# Notebook on a nanobody against a nucleotidyltransferase's acidic strands

## The site and the starting binder

The most distinctive residue of this site is an aspartate on a strand, one of several acidic residues grouped there. Beside them lie greasy strand residues and a helix that carries both greasy and lysine side chains. The target is a bacterial nucleotidyltransferase family protein, and the chain shown may be only one domain of it.

Target sequence: MVENLNKKGLQNTLKYRIITNMNIQTITALEKALKDENILKKYNLEKIGIFGSFARGEKANDIDFYIDLENYNINNLINLKKDLEKITEKEVDIMIKKYANPIVLYRAQKDMKYVTQ

The binder is a nanobody, numbered sequentially along the chain shown.

Starting binder sequence: QVQLVESGGGLVQAGDSLRLSCAASGRTFSLFNMAWFRQAPGKEREFVAAIGSKRGITYYADSVRGRFTISKDNAKNTVNLRMNSLKSEDTAIYYCAAAVVGPKPGNTNPEAYDYWGQGTQVTVSS

Here is the predicted structure of the unmutated complex.
Amino acid sequence: MVENLNKKGLQNTLKYRIITNMNIQTITALEKALKDENILKKYNLEKIGIFGSFARGEKANDIDFYIDLENYNINNLINLKKDLEKITEKEVDIMIKKYANPIVLYRAQKDMKYVTQ
Amino acid sequence: QVQLVESGGGLVQAGDSLRLSCAASGRTFSLFNMAWFRQAPGKEREFVAAIGSKRGITYYADSVRGRFTISKDNAKNTVNLRMNSLKSEDTAIYYCAAAVVGPKPGNTNPEAYDYWGQGTQVTVSS
């Protein structure tokens, strides 16, 4: 009895540790992670776009995000980029609508996936 | 807080090479997309070259493509601009700039850049 309980406790601890270290590889996993960390609320975003190779389902070491900010604040952008890199464990690039190259945005919108609150 | 200091400007003859350096201070250097802009007398500040923070992808204005090379040295927290085959129209004050965000490809709009150096003068005589 006691030995079996200790085994179950260890197995659950190992399972929990594996789950929390999962590398994000899909839009569905990314959406869950962003919602679990309340990223959209924290940065007052209605939605966040994901585009590029990651959004197309290709194996990617980086993720391209697209946001539309009403008010520019450099400290918020630094913190957002840090948070996204911590959550995804990938290199992150952020495109802001205000400064987006029109040709790049046109191409990004073809494969863009949005996460909303 | 990021501080940028350019160096390496000077007077050279057409056809010469010159290397500009931009020393960046601050703990977040790896987060920034870096660029060089230049401003000739009586003209608007114009994009020269950029290097991305993510994969280090480089971008060049058409007027300098093939002649200029942007690079960065993460060990020294510097961004460099190697300028070959200089022409009189390259005469300008050269500015180092940094932005946290970066559309793809590199942003040519000066308003997208958050931090600027003081500039270094490059003069190319004929």

The distinctive aspartate is the target's Asp64, with Asp62, Glu91 and Asp93 nearby. In the starting model, the binder's Lys104, in CDR3, formed a salt bridge with Asp64. Structures and binding outcomes alike were computed from predicted interfaces; nothing here has been measured in the laboratory. This starting binder was the first reference.

## CDR2 and the acidic strands

Trial 1 put lysine in place of Arg55, alanine in place of Pro103 and serine in place of Asp114. With these mutations present, the binder's hold on the target was predicted to loosen greatly, so the reference stayed. Arg55 had only grazed the target's Glu91, Pro103 had rested on Met95, and Asp114 had hydrogen-bonded to Tyr72 and lain against Ile74. The new contacts could not be modelled reliably. Lysine kept the positive charge, and the old contacts do not show which mutation mattered.

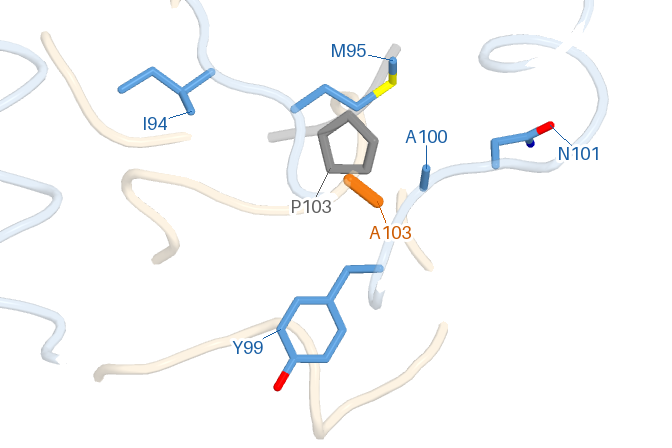
Alanine in place of Pro103 near the target's Met95 and Tyr99, with the old side chain gray, the new one orange and the target's residues blue. The close-ups each come from a single predicted structure, whose polar contacts are dashed; only those that persist from model to model count as bonds in the text.

Trial 2 put glycine in place of Thr28, methionine in place of Arg55 and tyrosine in place of Asn109. Introduced together, they were predicted to impair binding severely, and the reference was kept. Thr28, in CDR1, had no steady target contact, while Arg55 and Asn109 only brushed Glu91 and Tyr99. The variant's own contacts remained uncertain. Methionine removed a positive charge beside acidic Glu91, which may have contributed.

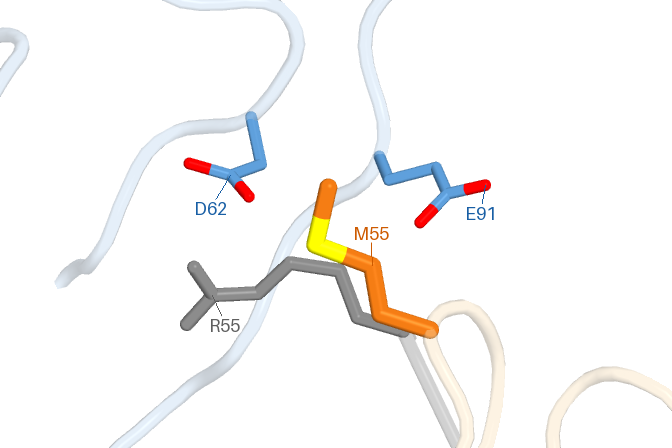
Methionine in place of Arg55, laid onto the earlier design's pose, near the target's Asp62 and Glu91.

Trial 3 put histidine in place of Lys54, leucine in place of Asn109 and methionine in place of Tyr115. After these mutations, the binder was expected to show a plain loss in affinity relative to the reference, which remained in use. Lys54, in CDR2, had lain against Glu91; Asn109 and Tyr115 had made only light contact with Tyr99 and Ile74. No dependable new contacts were modelled. Histidine usually carries less positive charge than lysine, perhaps a drawback beside Glu91.

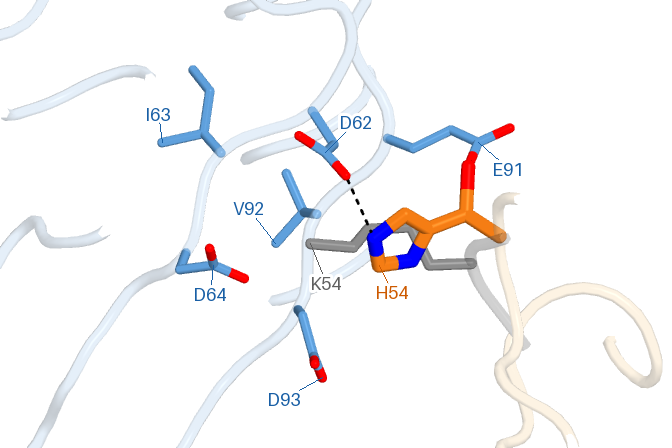
Histidine in place of Lys54 near the target's Asp62, Asp64 and Glu91.

## The Ile94 strand and the base of CDR3

Trial 4 put aspartate in place of Gly102, glutamate in place of Asp114 and serine in place of Tyr115. The variant probably bound much less strongly, by the prediction, and was set aside. Gly102 had paired backbone to backbone with Ile94, while Asp114 had reached Tyr72 and Ile74. The model gave no firm replacement contacts. Aspartate at 102 added negative charge near the target's Asp93, so repulsion is a plausible cause.

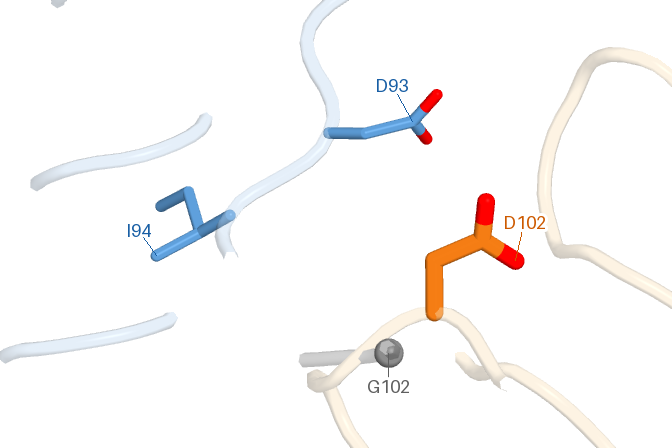
Aspartate in place of Gly102 near the target's Asp93 and Ile94.

Trial 5 put valine in place of Thr28, alanine in place of Pro103 and serine in place of Asp114. The predicted effect on binding was strongly negative, leaving the reference unchanged. Pro103 had rested on Met95 and Asp114 had contacted Tyr72 and Ile74, whereas Thr28 had lacked a steady partner. The new arrangement was unresolved, and these contacts alone do not explain the size of the loss.

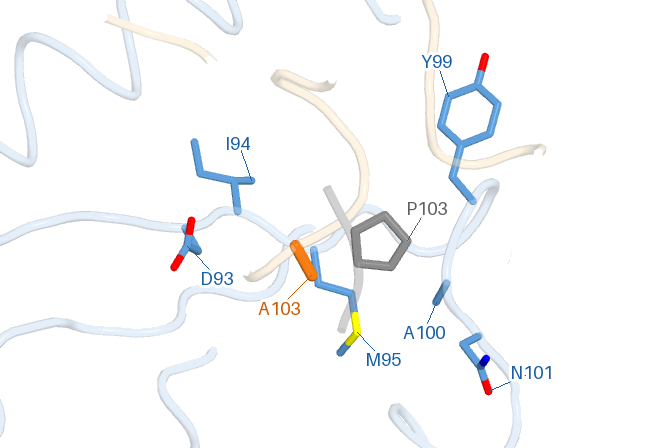
Alanine in place of Pro103 near the target's Asp93, Met95 and Tyr99.

Trial 6 put isoleucine in place of Lys54, glutamine in place of Arg55 and asparagine in place of Asp114. With all three present, the predicted hold on the target loosened greatly, and the reference stood. Lys54 had lain against Glu91, which Arg55 also grazed, and Asp114 had bonded to Tyr72. No settled contacts emerged for the variant. Two positive charges disappeared beside an acidic strand, a likely but unisolated cause.

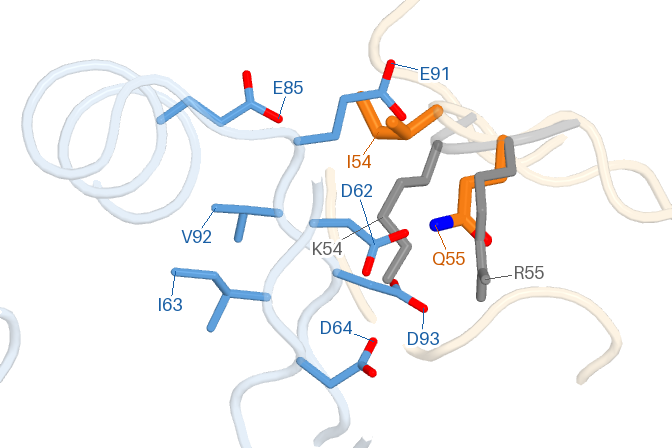
Isoleucine in place of Lys54 and glutamine in place of Arg55, laid onto the earlier design's pose, near the target's Asp62, Asp64 and Glu91.

Trial 7 put tyrosine in place of Phe32, aspartate in place of Gly102 and tyrosine in place of Asp114. Together they were predicted to impair binding severely, and none was carried forward. Phe32, in CDR1, had lightly met Ile78; Gly102 had paired with Ile94, and Asp114 had held Tyr72 and Ile74. The variant's contacts could not be trusted. Negative charge at 102, close to Asp93, may again have been unfavorable.

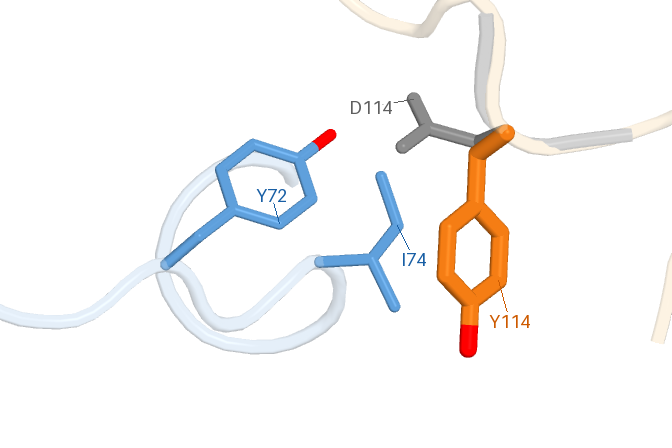
Tyrosine in place of Asp114, laid onto the earlier design's pose, near the target's Tyr72 and Ile74.

Trial 8 put asparagine in place of Lys54, leucine in place of Val100 and isoleucine in place of Asp114. After these mutations, the binder was expected to show a large loss in affinity, so the reference did not change. Val100 had covered Ile74, Leu77, Ile78 and Lys81 on the helix, with a backbone hydrogen bond to Lys81. Lys54 had met Glu91, and Asp114 had met Tyr72 and Ile74. What replaced these contacts was unclear. Loss of Lys54's charge could have contributed.

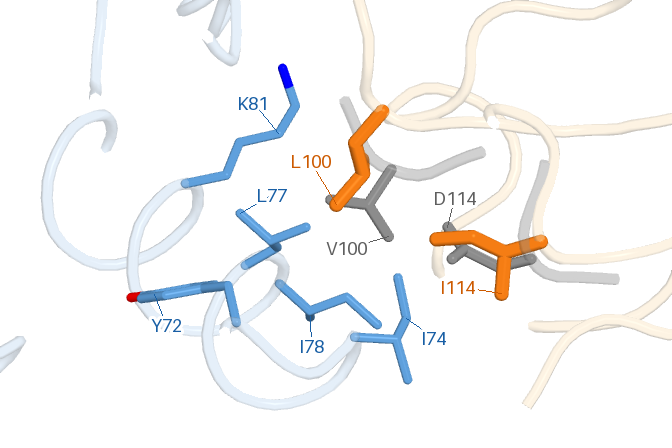
Leucine in place of Val100 and isoleucine in place of Asp114 near the target's Tyr72, Ile74, Leu77, Ile78 and Lys81.

## The CDR3 loop between Asp93 and Tyr99

Trial 9 put glycine in place of Pro105, glycine in place of Asn107 and serine in place of Asp114. The variant probably bound more strongly, by a plain margin in the prediction, and became the new reference. Gly105 lightly met Met95, Ile96, Tyr99 and Ala100, where Pro105 had grazed Val104. Gly107 had no steady contact, and Ser114 kept only the contact with Ile74. The backbone of Gly102 gained a hydrogen bond to Asp93, but several contacts elsewhere disappeared. The smaller side chains may have let the loop resettle; the contact changes alone do not explain the gain.

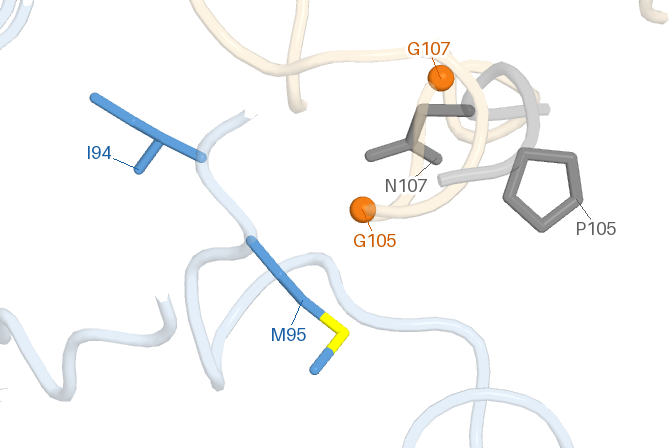
Glycine in place of Pro105 and of Asn107, with the old binder laid onto the new pose, near the target's Ile94 and Met95.

Trial 10 put lysine in place of Pro103, isoleucine in place of Glu111 and leucine in place of Ser114. The predicted effect on binding was strongly negative, and the reference was retained. Pro103 now only grazed Asp93, Glu111 lay against Tyr99, and Ser114 touched Ile74. The mutated contacts were not reliably resolved. Leucine replaced a small polar residue with a larger greasy one, a possible source of the loss.

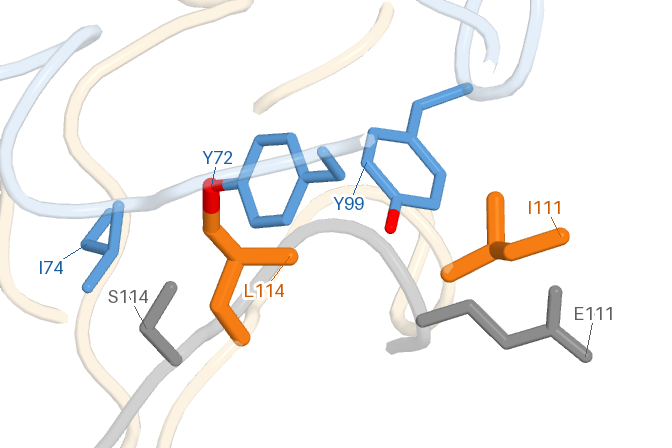
Leucine in place of Ser114 and isoleucine in place of Glu111 near the target's Tyr72, Ile74 and Tyr99.

Trial 11 put glycine in place of Pro103, asparagine in place of Gly107 and aspartate in place of Ser114. With these mutations present, the binder's hold was predicted to tighten plainly, and all three entered the reference. The backbone of Gly103 hydrogen-bonded to Asp93, replacing the bond from Gly102. Asn107 grazed Tyr99, Asp114 kept the contact with Ile74, and the backbone of Glu111 gained a hydrogen bond to Tyr99. Glycine's small size may have helped the loop settle, though the three changes were not separated.

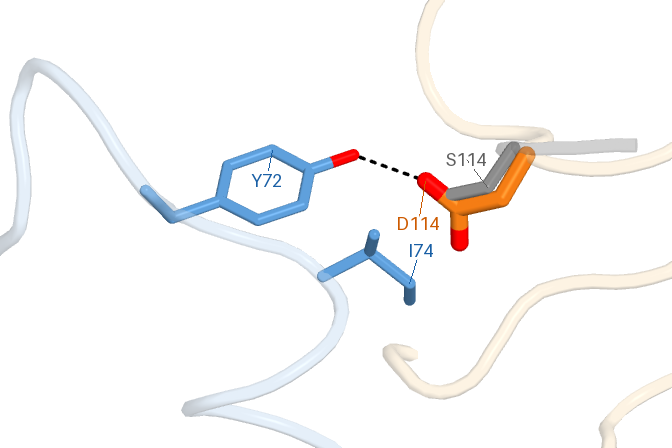
Aspartate in place of Ser114 near the target's Tyr72 and Ile74.

Trial 12 put glutamate in place of Val101, tyrosine in place of Lys104 and leucine in place of Asp114. Together they were predicted to impair binding severely, so the reference was unchanged. Val101 had lain against Ile96, Lys104 had bridged to Asp64, and Asp114 had touched Ile74. The new contacts stayed unresolved. A charged glutamate was probably a poor replacement for valine against greasy Ile96.

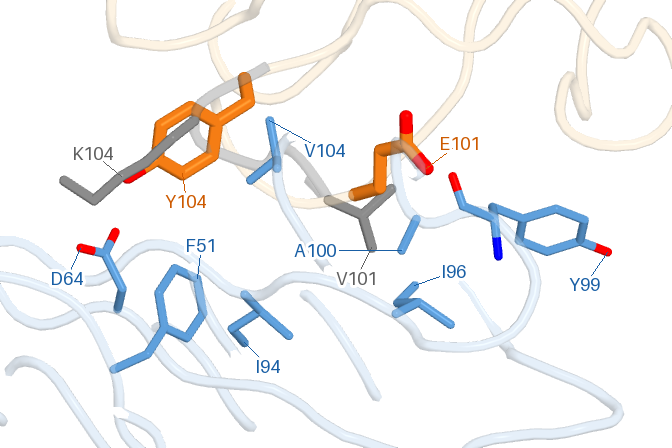
Tyrosine in place of Lys104 and glutamate in place of Val101 near the target's Phe51, Asp64 and Ile96.

## The lysine helix and the Asp64 pocket

Trial 13 put aspartate in place of Leu31, lysine in place of Asn33 and phenylalanine in place of Ala112. After these mutations, the binder was expected to show a large loss in affinity, and the reference held its place. Leu31 had covered Lys81 and Lys82, with a backbone hydrogen bond to Lys81; Asn33 had grazed Lys81 and Asp93, and Ala112 had met Tyr99. No reliable new contacts were seen. Phenylalanine's bulk may have crowded Tyr99, but no variant isolated it.

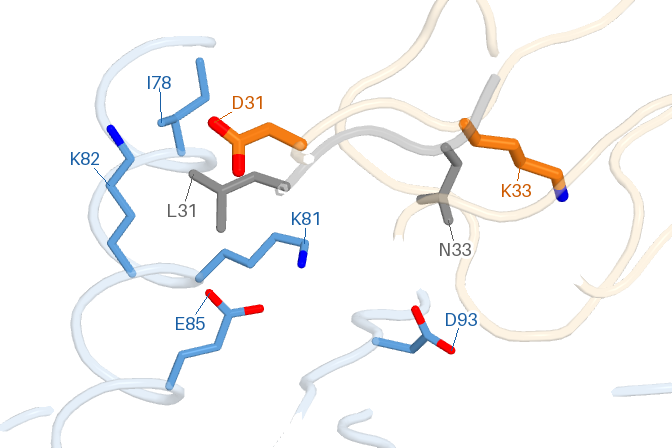
Aspartate in place of Leu31 and lysine in place of Asn33 near the target's Lys81, Lys82 and Asp93.

Trial 14 put isoleucine in place of Val100, tyrosine in place of Lys104 and tyrosine in place of Glu111. The variant probably bound much more strongly, by the prediction, and became the reference. Ile100 kept the helix contacts and added a backbone hydrogen bond to Lys81. Tyr104 gave up the salt bridge but hydrogen-bonded to Asp64 and spread over Phe51, Asp93 and Met95. Tyr111 kept the backbone bond to Tyr99. Elsewhere, Asn33 gained a hydrogen bond to Asp93. Tyrosine's aromatic, polar side chain plausibly suited this mixed pocket.

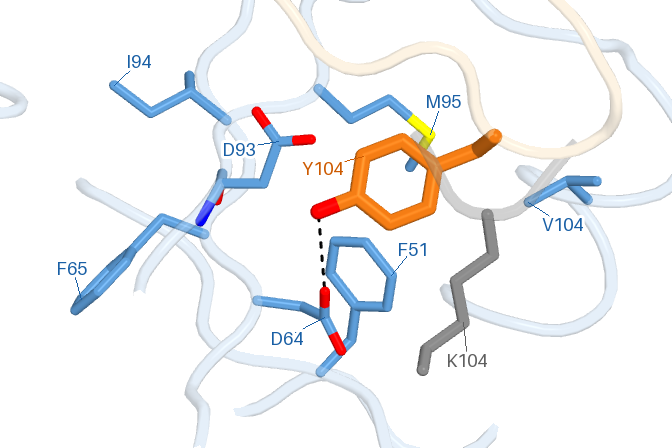
Tyrosine in place of Lys104 near the target's Phe51, Asp64, Asp93 and Met95.

Trial 15 put serine in place of Lys54, valine in place of Ile100 and lysine in place of Tyr104. The predicted effect on binding was strongly negative, and the reference remained. Ser54 met only Glu91, whereas Lys54 had formed salt bridges with Asp62 and Asp64. Val100 matched the contacts of Ile100. Lys104 regained its salt bridge with Asp64 but lost the contacts with Phe51, Asp93 and Met95. Losing Lys54's charge among acidic residues was a likely contributor.

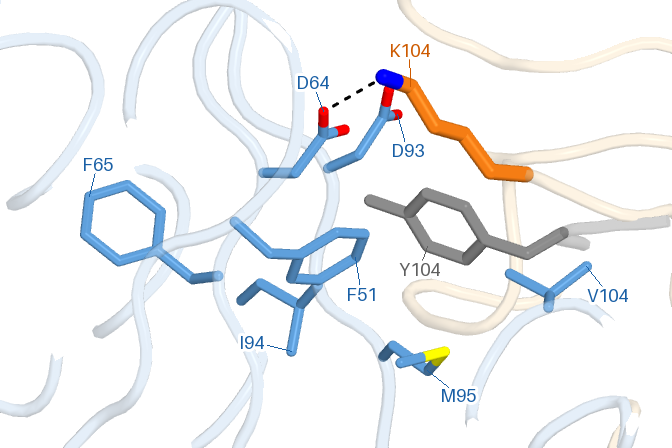
Lysine in place of Tyr104 near the target's Phe51, Asp64, Asp93 and Met95.

## The complete interface

The best design was the variant from trial 14, predicted to bind far more strongly than the starting binder.

Final binder sequence: QVQLVESGGGLVQAGDSLRLSCAASGRTFSLFNMAWFRQAPGKEREFVAAIGSKRGITYYADSVRGRFTISKDNAKNTVNLRMNSLKSEDTAIYYCAAAIVGGYGGNTNPYAYDYWGQGTQVTVSS

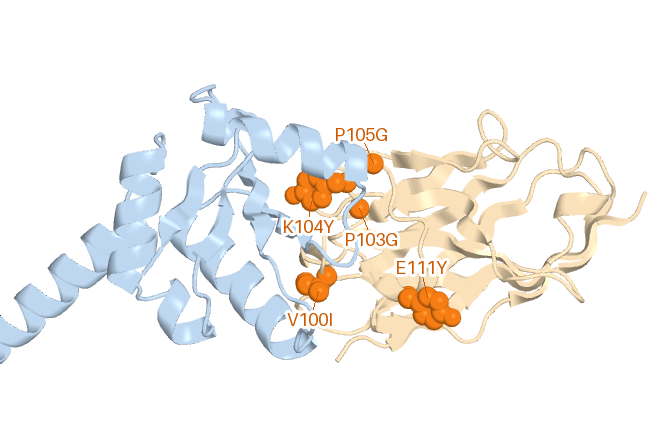
The whole final complex, with the target pale blue, the binder pale orange and the side chains that differ from the start shown as orange spheres.

## What this target wants from a binder

The predictions favored positive charge in CDR2, facing the target's acidic strands. Lys54 bridged to Asp62 and Asp64 in the final model, and Arg55 bridged to Asp62. Every replacement tried at either position fell in a losing trial, even lysine for Arg55, though always alongside other mutations.

At 104, tyrosine looked best suited to Asp64 and its greasy neighbors. It lost in one combination and won in another, so its benefit appeared to depend on its companions. At 100, valine or isoleucine covered the helix; leucine appeared only in a losing combination. Val101 offered a greasy match to Ile96, where glutamate fared badly in company.

Gly102 deserves caution: its backbone paired with Ile94, and both trials adding aspartate there lost. Glycine at 103 and 105 accompanied gains, while alanine or lysine at 103 did not. At 114, aspartate and serine both appeared in improved designs, whereas larger greasy residues, asparagine and glutamate appeared only in losing ones. Leu31 and a small Ala112 also seem worth keeping, although their replacements were tested only together.

Overall, the predictions favor lysine and arginine toward the acidic strands, an aromatic yet polar side chain at Asp64, compact greasy residues on the helix and a glycine-rich turn near Asp93. They advise against extra negative charge at 101 or 102, and against removing positive charge from CDR2.